Engineer: Which surface of the target does the binder cover?

Analyst: A patch of helices and an adjoining loop, with hydrophobic, acidic and neutral polar side chains. The target is an ArsR/SmtB family metalloregulator from Ostreibacterium oceani, and the binder is a nanobody. All structures and binding effects here are computed and would need confirming by experiment.

Engineer: The target sequence is: MNKIMNKMSQQFKALSDLSRLRIIAALCTYDELCACHLSELLGFANATITRHMALLIAADWVRRNKQGRWVYYRLNTDNPLVQALQPTLIQTFQSDATCQADTTRLAAIIVASAADQKLCKLSTH

The starting nanobody, numbered sequentially rather than by an antibody scheme, is: QVQLQESGGGLVQAGGSLRLSCAASGSLNPKYVITWYRQAPGKQREWVATMLYNGRTYYASSVEGRFTLSRDNAKNTVYLQMNSLKPEDTAVYYCNLIQSVRSYWGQGTQVTVSS

The predicted pose of the binder on its target:
Amino acid sequence: MNKIMNKMSQQFKALSDLSRLRIIAALCTYDELCACHLSELLGFANATITRHMALLIAADWVRRNKQGRWVYYRLNTDNPLVQALQPTLIQTFQSDATCQADTTRLAAIIVASAADQKLCKLSTH
Amino acid sequence: QVQLQESGGGLVQAGGSLRLSCAASGSLNPKYVITWYRQAPGKQREWVATMLYNGRTYYASSVEGRFTLSRDNAKNTVYLQMNSLKPEDTAVYYCNLIQSVRSYWGQGTQVTVSS
């Protein structure tokens, strides 16, 4: 079996989920996010978000970065498929009412978590 | 450390225009997001418009078609052009900057629209 085709299949399967599409849209909107931001946005437990992120990371859509107690996620723009598809995905997401609402909700979530100082630290304990 | 300076508020008659500025300085990440909020007396802070780092803009339905965001990357300044102003646009307007999961606020600028 062709390794290139198997990887490409994995990459598209990773996006075949509405929650993971909303996560990708959020990362197109904000450069970095924590699992706690995504958990609050989507209404899922942190463990569920971590499983979704693991799938996106394995498929080279997302990179994880640890800075002290904070774990951040961002799009893996070094990957050729991510780079090629991102403009089309962004164009689709910007016309979607849910993605617009998510943009506004994320701003509020980030503002509140910055005031609390504890939200993302607890998720990494 | 990020500092924000709003300017351009004032008193204007209904149907008039104002241009607000949000100038950012300090340790800036080029991928920051600017959001304008407004707060009228006795009301909750209301989202107005957002400019993403790639230049995409989003507007509240109450202001879409009348307000326009633009930016000057060399000055790290985002502008809110407010046209066809109505008395209900009267509020203190705040800019908020988000970068690297941190949030910063300006001091606000008063906009008053008389009938």

The best design so far serves as the reference. What about replacing the binder's asparagine 54 to glycine and isoleucine 98 to leucine?

Analyst: Asn54 in CDR2 grazes target Ile90, while Ile98 in CDR3 rests against target Tyr30, Ala107 and Ile110. Predicted affinity decreases sharply, and no reliable pose emerges. Altered branching or a looser loop could be responsible.

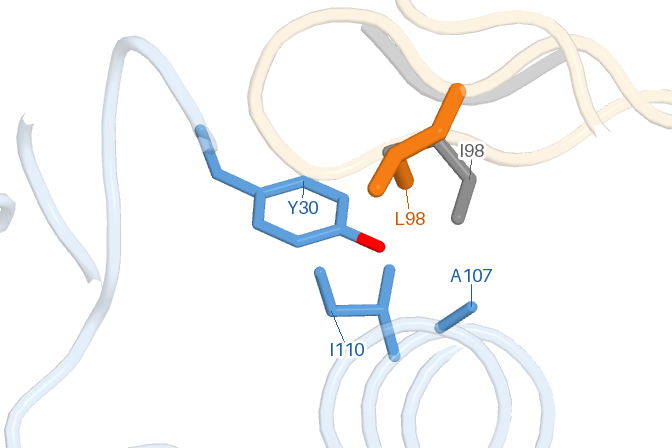
Isoleucine 98 to leucine overlaid on the reference pose near target Tyr30, Ala107 and Ile110, with the old side chain gray, the new orange and target residues blue. In every panel, a dashed line is a polar contact in that particular model; the text counts only contacts that most of the models share.

Engineer: Tyrosine 53 to serine, with isoleucine 98 to arginine?

Analyst: Binder Tyr53, in CDR2, lies against target Asp31, and Ile98 has its hydrophobic contacts. The pair is expected to reduce affinity greatly, leaving no dependable pose. Losing a ring and burying a charge are both plausible costs.

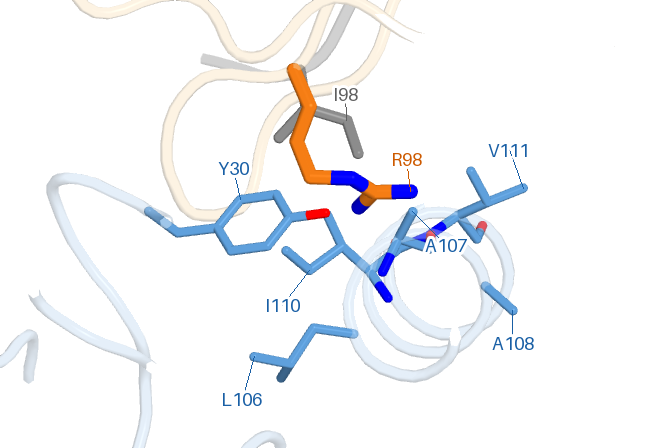
Isoleucine 98 to arginine overlaid on the reference pose near target Tyr30, Ala107 and Ile110.

Engineer: Asparagine 29 to tyrosine, with tyrosine 53 to leucine?

Analyst: Binder Asn29, in CDR1, brushes target Asp31, which Tyr53 also touches. Predicted affinity decreases steeply. The mutant has no convincing placement, and I cannot separate the replacements.

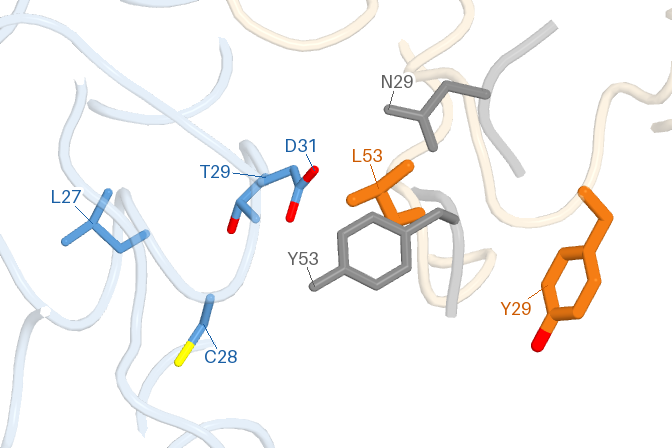
Asparagine 29 to tyrosine and tyrosine 53 to leucine, with target Cys28, Thr29 and Asp31.

Engineer: Tyrosine 59 to histidine, with serine 103 to lysine?

Analyst: Binder Tyr59 in CDR2 has no lasting target contact, and Ser103 in CDR3 touches target Val111. Together they are expected to reduce affinity. In a different pose, Lys103 forms a salt bridge with target Asp31 and His59 grazes target Ala115. The new charge pair apparently does not compensate for the rearrangement.

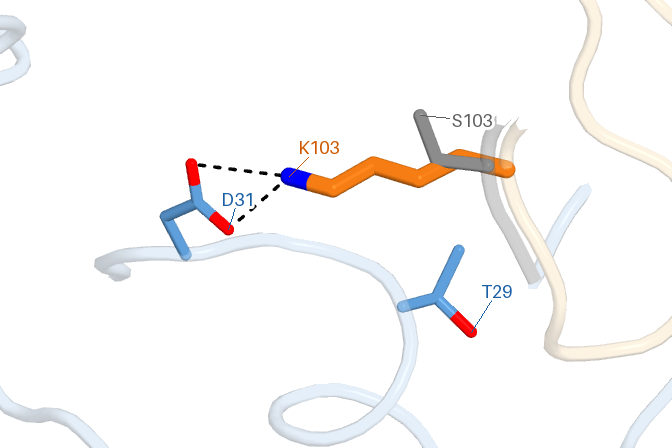
Serine 103 to lysine near target Thr29 and Asp31, with the reference overlaid on the mutant's pose.

Engineer: Leucine 52 to lysine?

Analyst: Binder Leu52, in CDR2, leans on target Thr29. Predicted affinity decreases. Lysine keeps that contact, so the contacts offer no explanation, though an unpaired charge may be costly here.

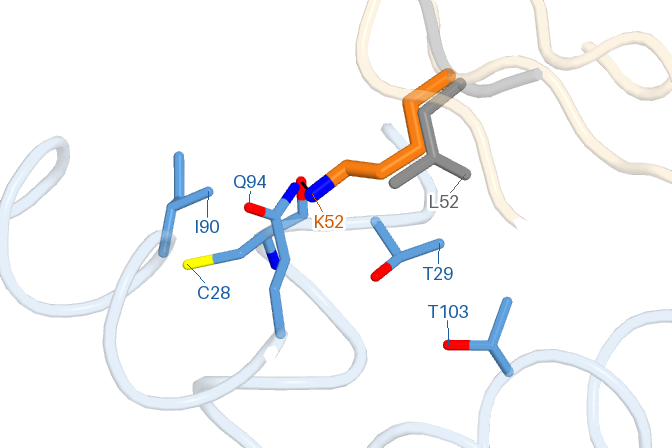
Leucine 52 to lysine, with target Cys28, Thr29 and Gln94.

Engineer: Arginine 56 to glutamine, with serine 103 to alanine?

Analyst: Binder Arg56, in CDR2, rests on target Gln94 and hydrogen-bonds to it, while Ser103 meets target Val111. This mutant is expected to enhance affinity and becomes the reference. Both positions keep their packing, but the hydrogen bond goes. Alanine may suit the nonpolar valine better, although neither replacement is isolated.

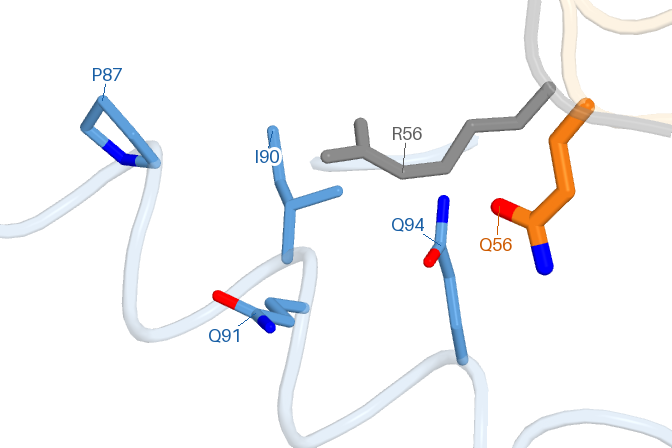
Arginine 56 to glutamine, with target Ile90, Gln91 and Gln94.

Engineer: Isoleucine 98 to valine?

Analyst: Binder Ile98 still spans target Tyr30, Ala107 and Ile110. Predicted affinity decreases with the shorter side chain. Valine retains only Ile110, although binder Tyr37 gains contact with target Val111. It probably underfills the site.

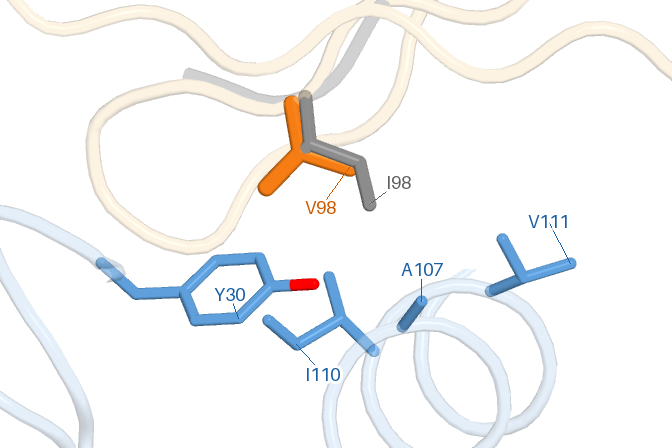
Isoleucine 98 to valine, with target Tyr30, Ala107, Ile110 and Val111.

Engineer: Tyrosine 53 to phenylalanine?

Analyst: In this reference, binder Tyr53 covers target Thr29, Tyr30 and Asp31 and hydrogen-bonds to the backbone of target Cys28. Predicted affinity is essentially unchanged, so tyrosine stays. Phenylalanine touches all four without the bond, suggesting that the ring matters more than the hydroxyl.

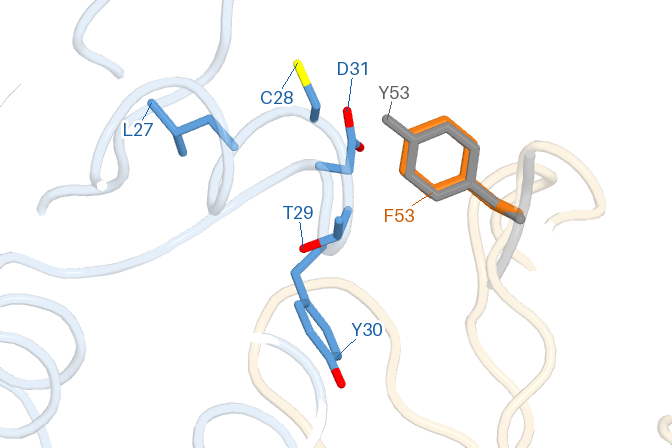
Tyrosine 53 to phenylalanine, with target Cys28, Thr29, Tyr30 and Asp31.

Engineer: Isoleucine 98 to tyrosine?

Analyst: This concerns the same contacts with target Tyr30, Ala107 and Ile110, and it is expected to reduce affinity. Binder Tyr98 keeps Tyr30 and Ile110, reaches target Leu33 and His37, and hydrogen-bonds to the target's Glu32 backbone. Binder Tyr37 and Leu52 also gain contacts, but Ala103 loses target Val111. Fit seems to matter more than added contact.

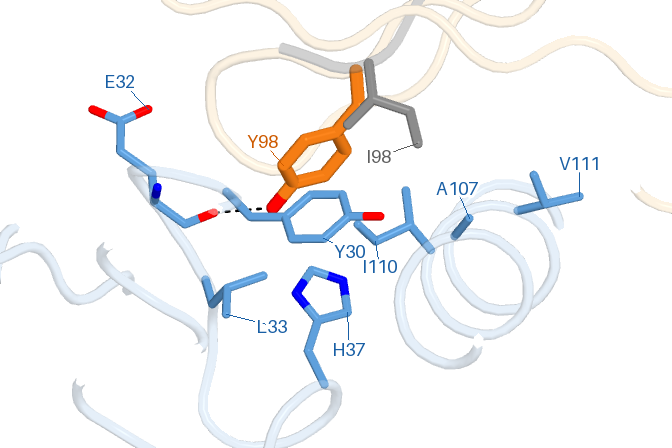
Isoleucine 98 to tyrosine, with target Tyr30, Glu32, Leu33, His37 and Ile110.

Engineer: Isoleucine 98 to threonine?

Analyst: The isoleucine's partners remain target Tyr30, Ala107 and Ile110. Predicted affinity decreases drastically, with no trustworthy pose. Threonine is roughly valine's shape, so its hydroxyl probably adds a penalty in these nonpolar surroundings.

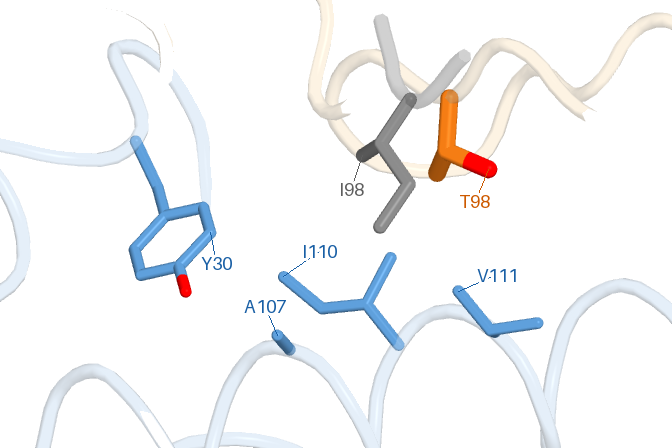
Isoleucine 98 to threonine, with target Tyr30, Ala107 and Ile110.

Engineer: Valine 33 to arginine, with asparagine 54 to arginine?

Analyst: Binder Val33, in CDR1, sits against target Tyr30, and Asn54 skims target Cys28 and Ile90. These replacements are expected to reduce affinity severely. The complex has no clear arrangement, and either long, charged side chain could be crowding it.

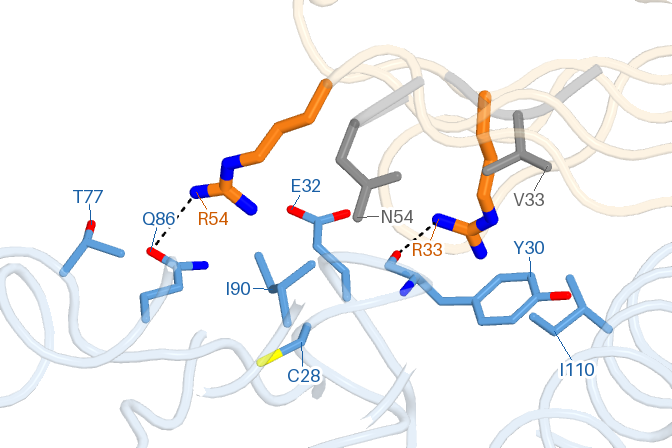
Valine 33 to arginine and asparagine 54 to arginine, with target Cys28, Tyr30 and Ile90.

Engineer: Serine 100 to arginine?

Analyst: Binder Ser100, in CDR3, hydrogen-bonds to target Glu32. Predicted affinity holds about level, and serine is retained. Arginine makes a salt bridge with the same glutamate, perhaps merely trading one polar interaction for another.

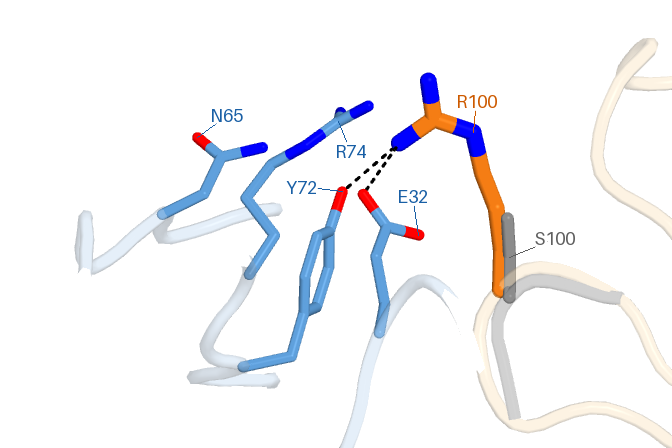
Serine 100 to arginine, with target Glu32, Tyr72 and Arg74.

Engineer: Tyrosine 53 to proline?

Analyst: Binder Tyr53 lies along the target from Cys28 to Asp31. Predicted affinity decreases heavily, and no credible pose remains. Proline removes the aromatic surface that phenylalanine preserves, and may also distort CDR2.

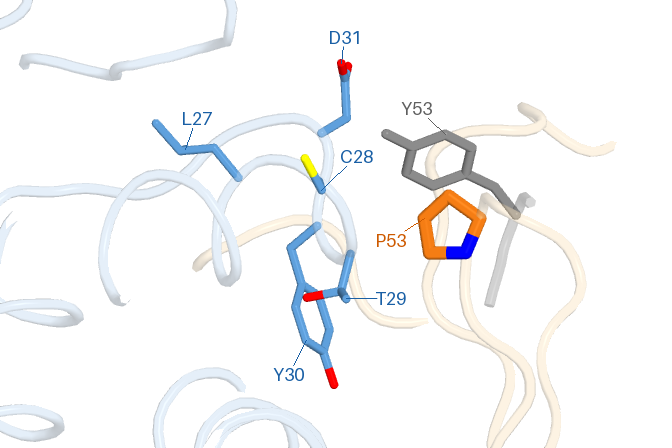
Tyrosine 53 to proline overlaid on the reference pose near target Cys28, Thr29, Tyr30 and Asp31.

Engineer: Valine 101 to lysine?

Analyst: Binder Val101, in CDR3, nestles among target Glu32, Leu33, Cys34, His37 and Tyr72. Lysine is expected to reduce affinity greatly. The mutant cannot be placed reliably, probably because this recess poorly accommodates a long, charged side chain.

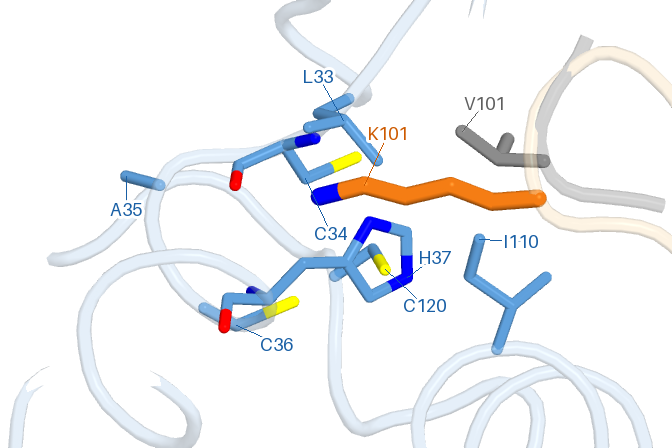
Valine 101 to lysine overlaid on the reference pose near target Leu33, Cys34 and His37.

Engineer: Tyrosine 58 to tryptophan?

Analyst: Binder Tyr58, in CDR2, rests on target Gln100 and Thr103. Predicted affinity increases, making this the reference. Tryptophan keeps both contacts and hydrogen-bonds to target Thr104. The pose shifts: binder Asn54 gains a hydrogen bond to target Gln94, and binder Lys31 swaps its salt bridge with target Asp31 for a hydrogen bond to the target's Cys28 backbone. The broader ring and its NH donor probably suit this polar helix face.

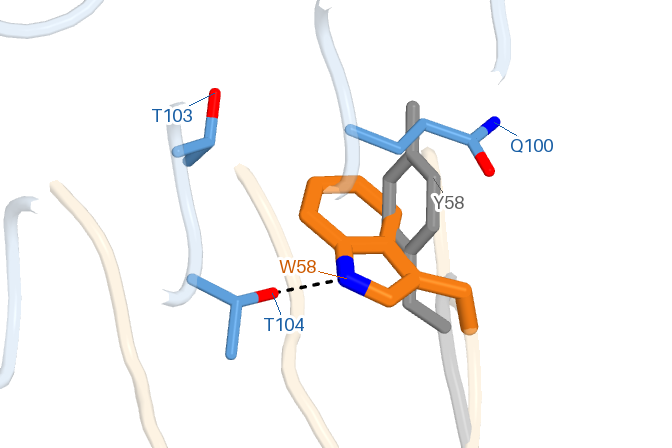
Tyrosine 58 to tryptophan near target Gln100, Thr103 and Thr104, with the earlier binder overlaid on the mutant's pose.

Engineer: Isoleucine 98 to aspartate?

Analyst: Binder Ile98 continues to contact target Tyr30, Ala107 and Ile110. A large decrease in affinity is predicted, with no settled pose. Burying a carboxylate among those residues is likely expensive.

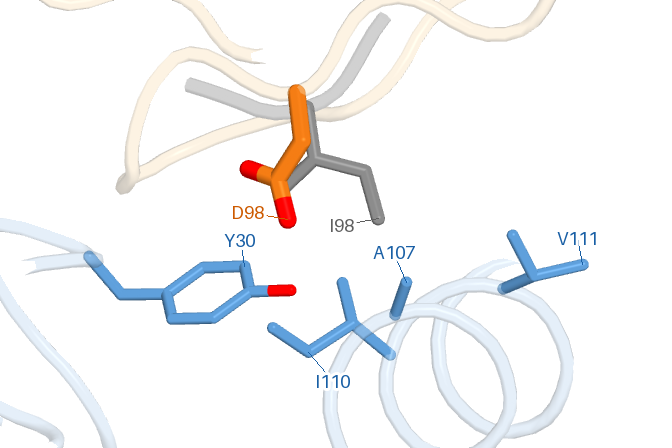
Isoleucine 98 to aspartate overlaid on the reference pose near target Tyr30, Ala107 and Ile110.

Engineer: Glutamine 56 to arginine?

Analyst: Binder Gln56 now touches target Gln94 and hydrogen-bonds to its backbone. Restoring arginine is expected to enhance affinity, and this becomes the reference. It keeps the packing but loses the bond, so the contacts do not explain the gain. Ala103 may have driven the earlier paired improvement, though Trp58 has since changed the setting.

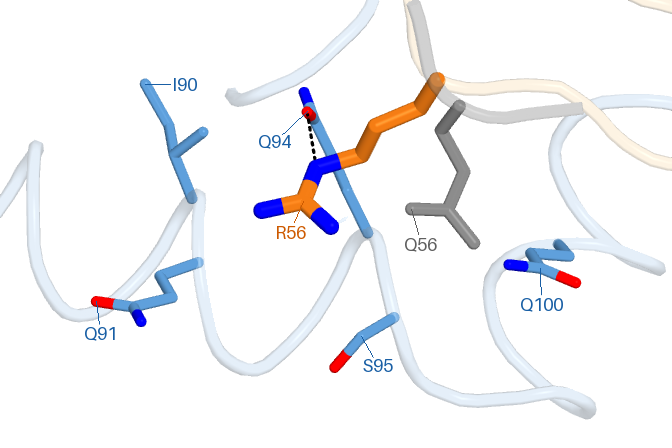
Glutamine 56 to arginine, with target Gln91, Gln94 and Ser95.

Engineer: Lysine 31 to glutamate, with tryptophan 58 to tyrosine?

Analyst: Binder Lys31, in CDR1, touches target Asp31 and bonds to the target's Cys28 backbone, while Trp58 engages target Gln100, Thr103 and Thr104. Predicted affinity decreases sharply. In a different pose, binder Glu31 has no steady contact and Tyr58 meets target Val111. Repulsion from Asp31 may compound the loss of tryptophan.

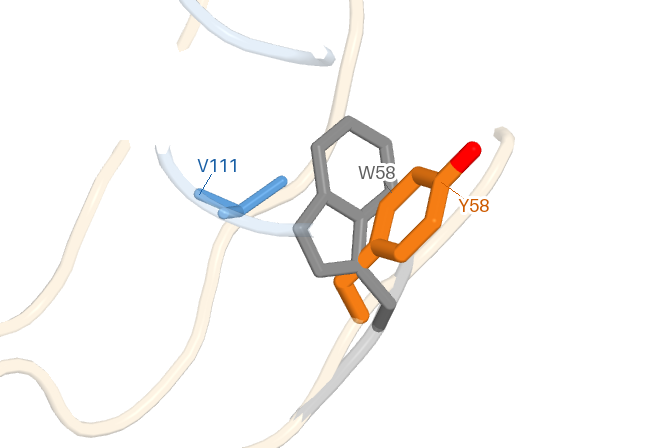
Tryptophan 58 to tyrosine near target Val111, with the reference overlaid on the mutant's pose.

Engineer: Which design is best overall?

Analyst: The one carrying tyrosine 58 to tryptophan and serine 103 to alanine, with Arg56 restored. Its predicted affinity is far above the starting design's, and its interface is modelled confidently.

Its sequence is: QVQLQESGGGLVQAGGSLRLSCAASGSLNPKYVITWYRQAPGKQREWVATMLYNGRTWYASSVEGRFTLSRDNAKNTVYLQMNSLKPEDTAVYYCNLIQSVRAYWGQGTQVTVSS

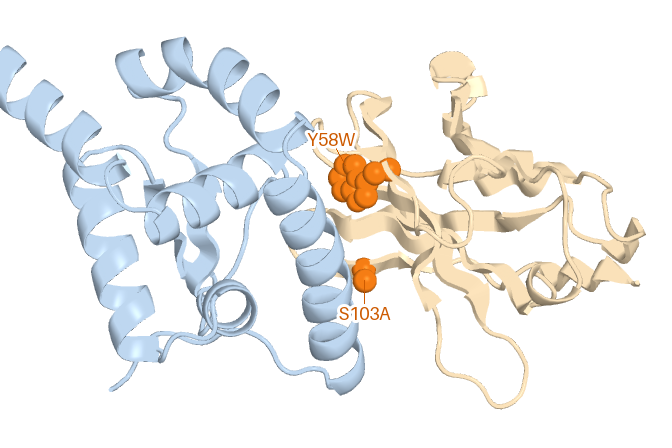
The final complex, with the target pale blue, the binder pale orange and side chains that differ from the start as orange spheres.

Engineer: What does this target want from a binder?

Analyst: The predictions favor closely fitted hydrophobic side chains in CDR3: Ile98 against target Tyr30, Ala107 and Ile110, Val101 by target Leu33, His37 and Tyr72, and probably a small Ala103 on target Val111. In CDR2 they favor an aromatic ring at 53 by target Cys28, Leu52 on target Thr29, Arg56 on target Gln94, and Trp58 bonding to target Thr104. Binder position 100 accepts serine or arginine.

They disfavor smaller, bulkier or polar residues at binder position 98, lysine at 52 or 101, and proline at 53. Keeping binder Lys31 and Val33 also looks prudent, though that evidence comes only from paired replacements. Throughout, an added salt bridge or contact is no guarantee of higher predicted affinity.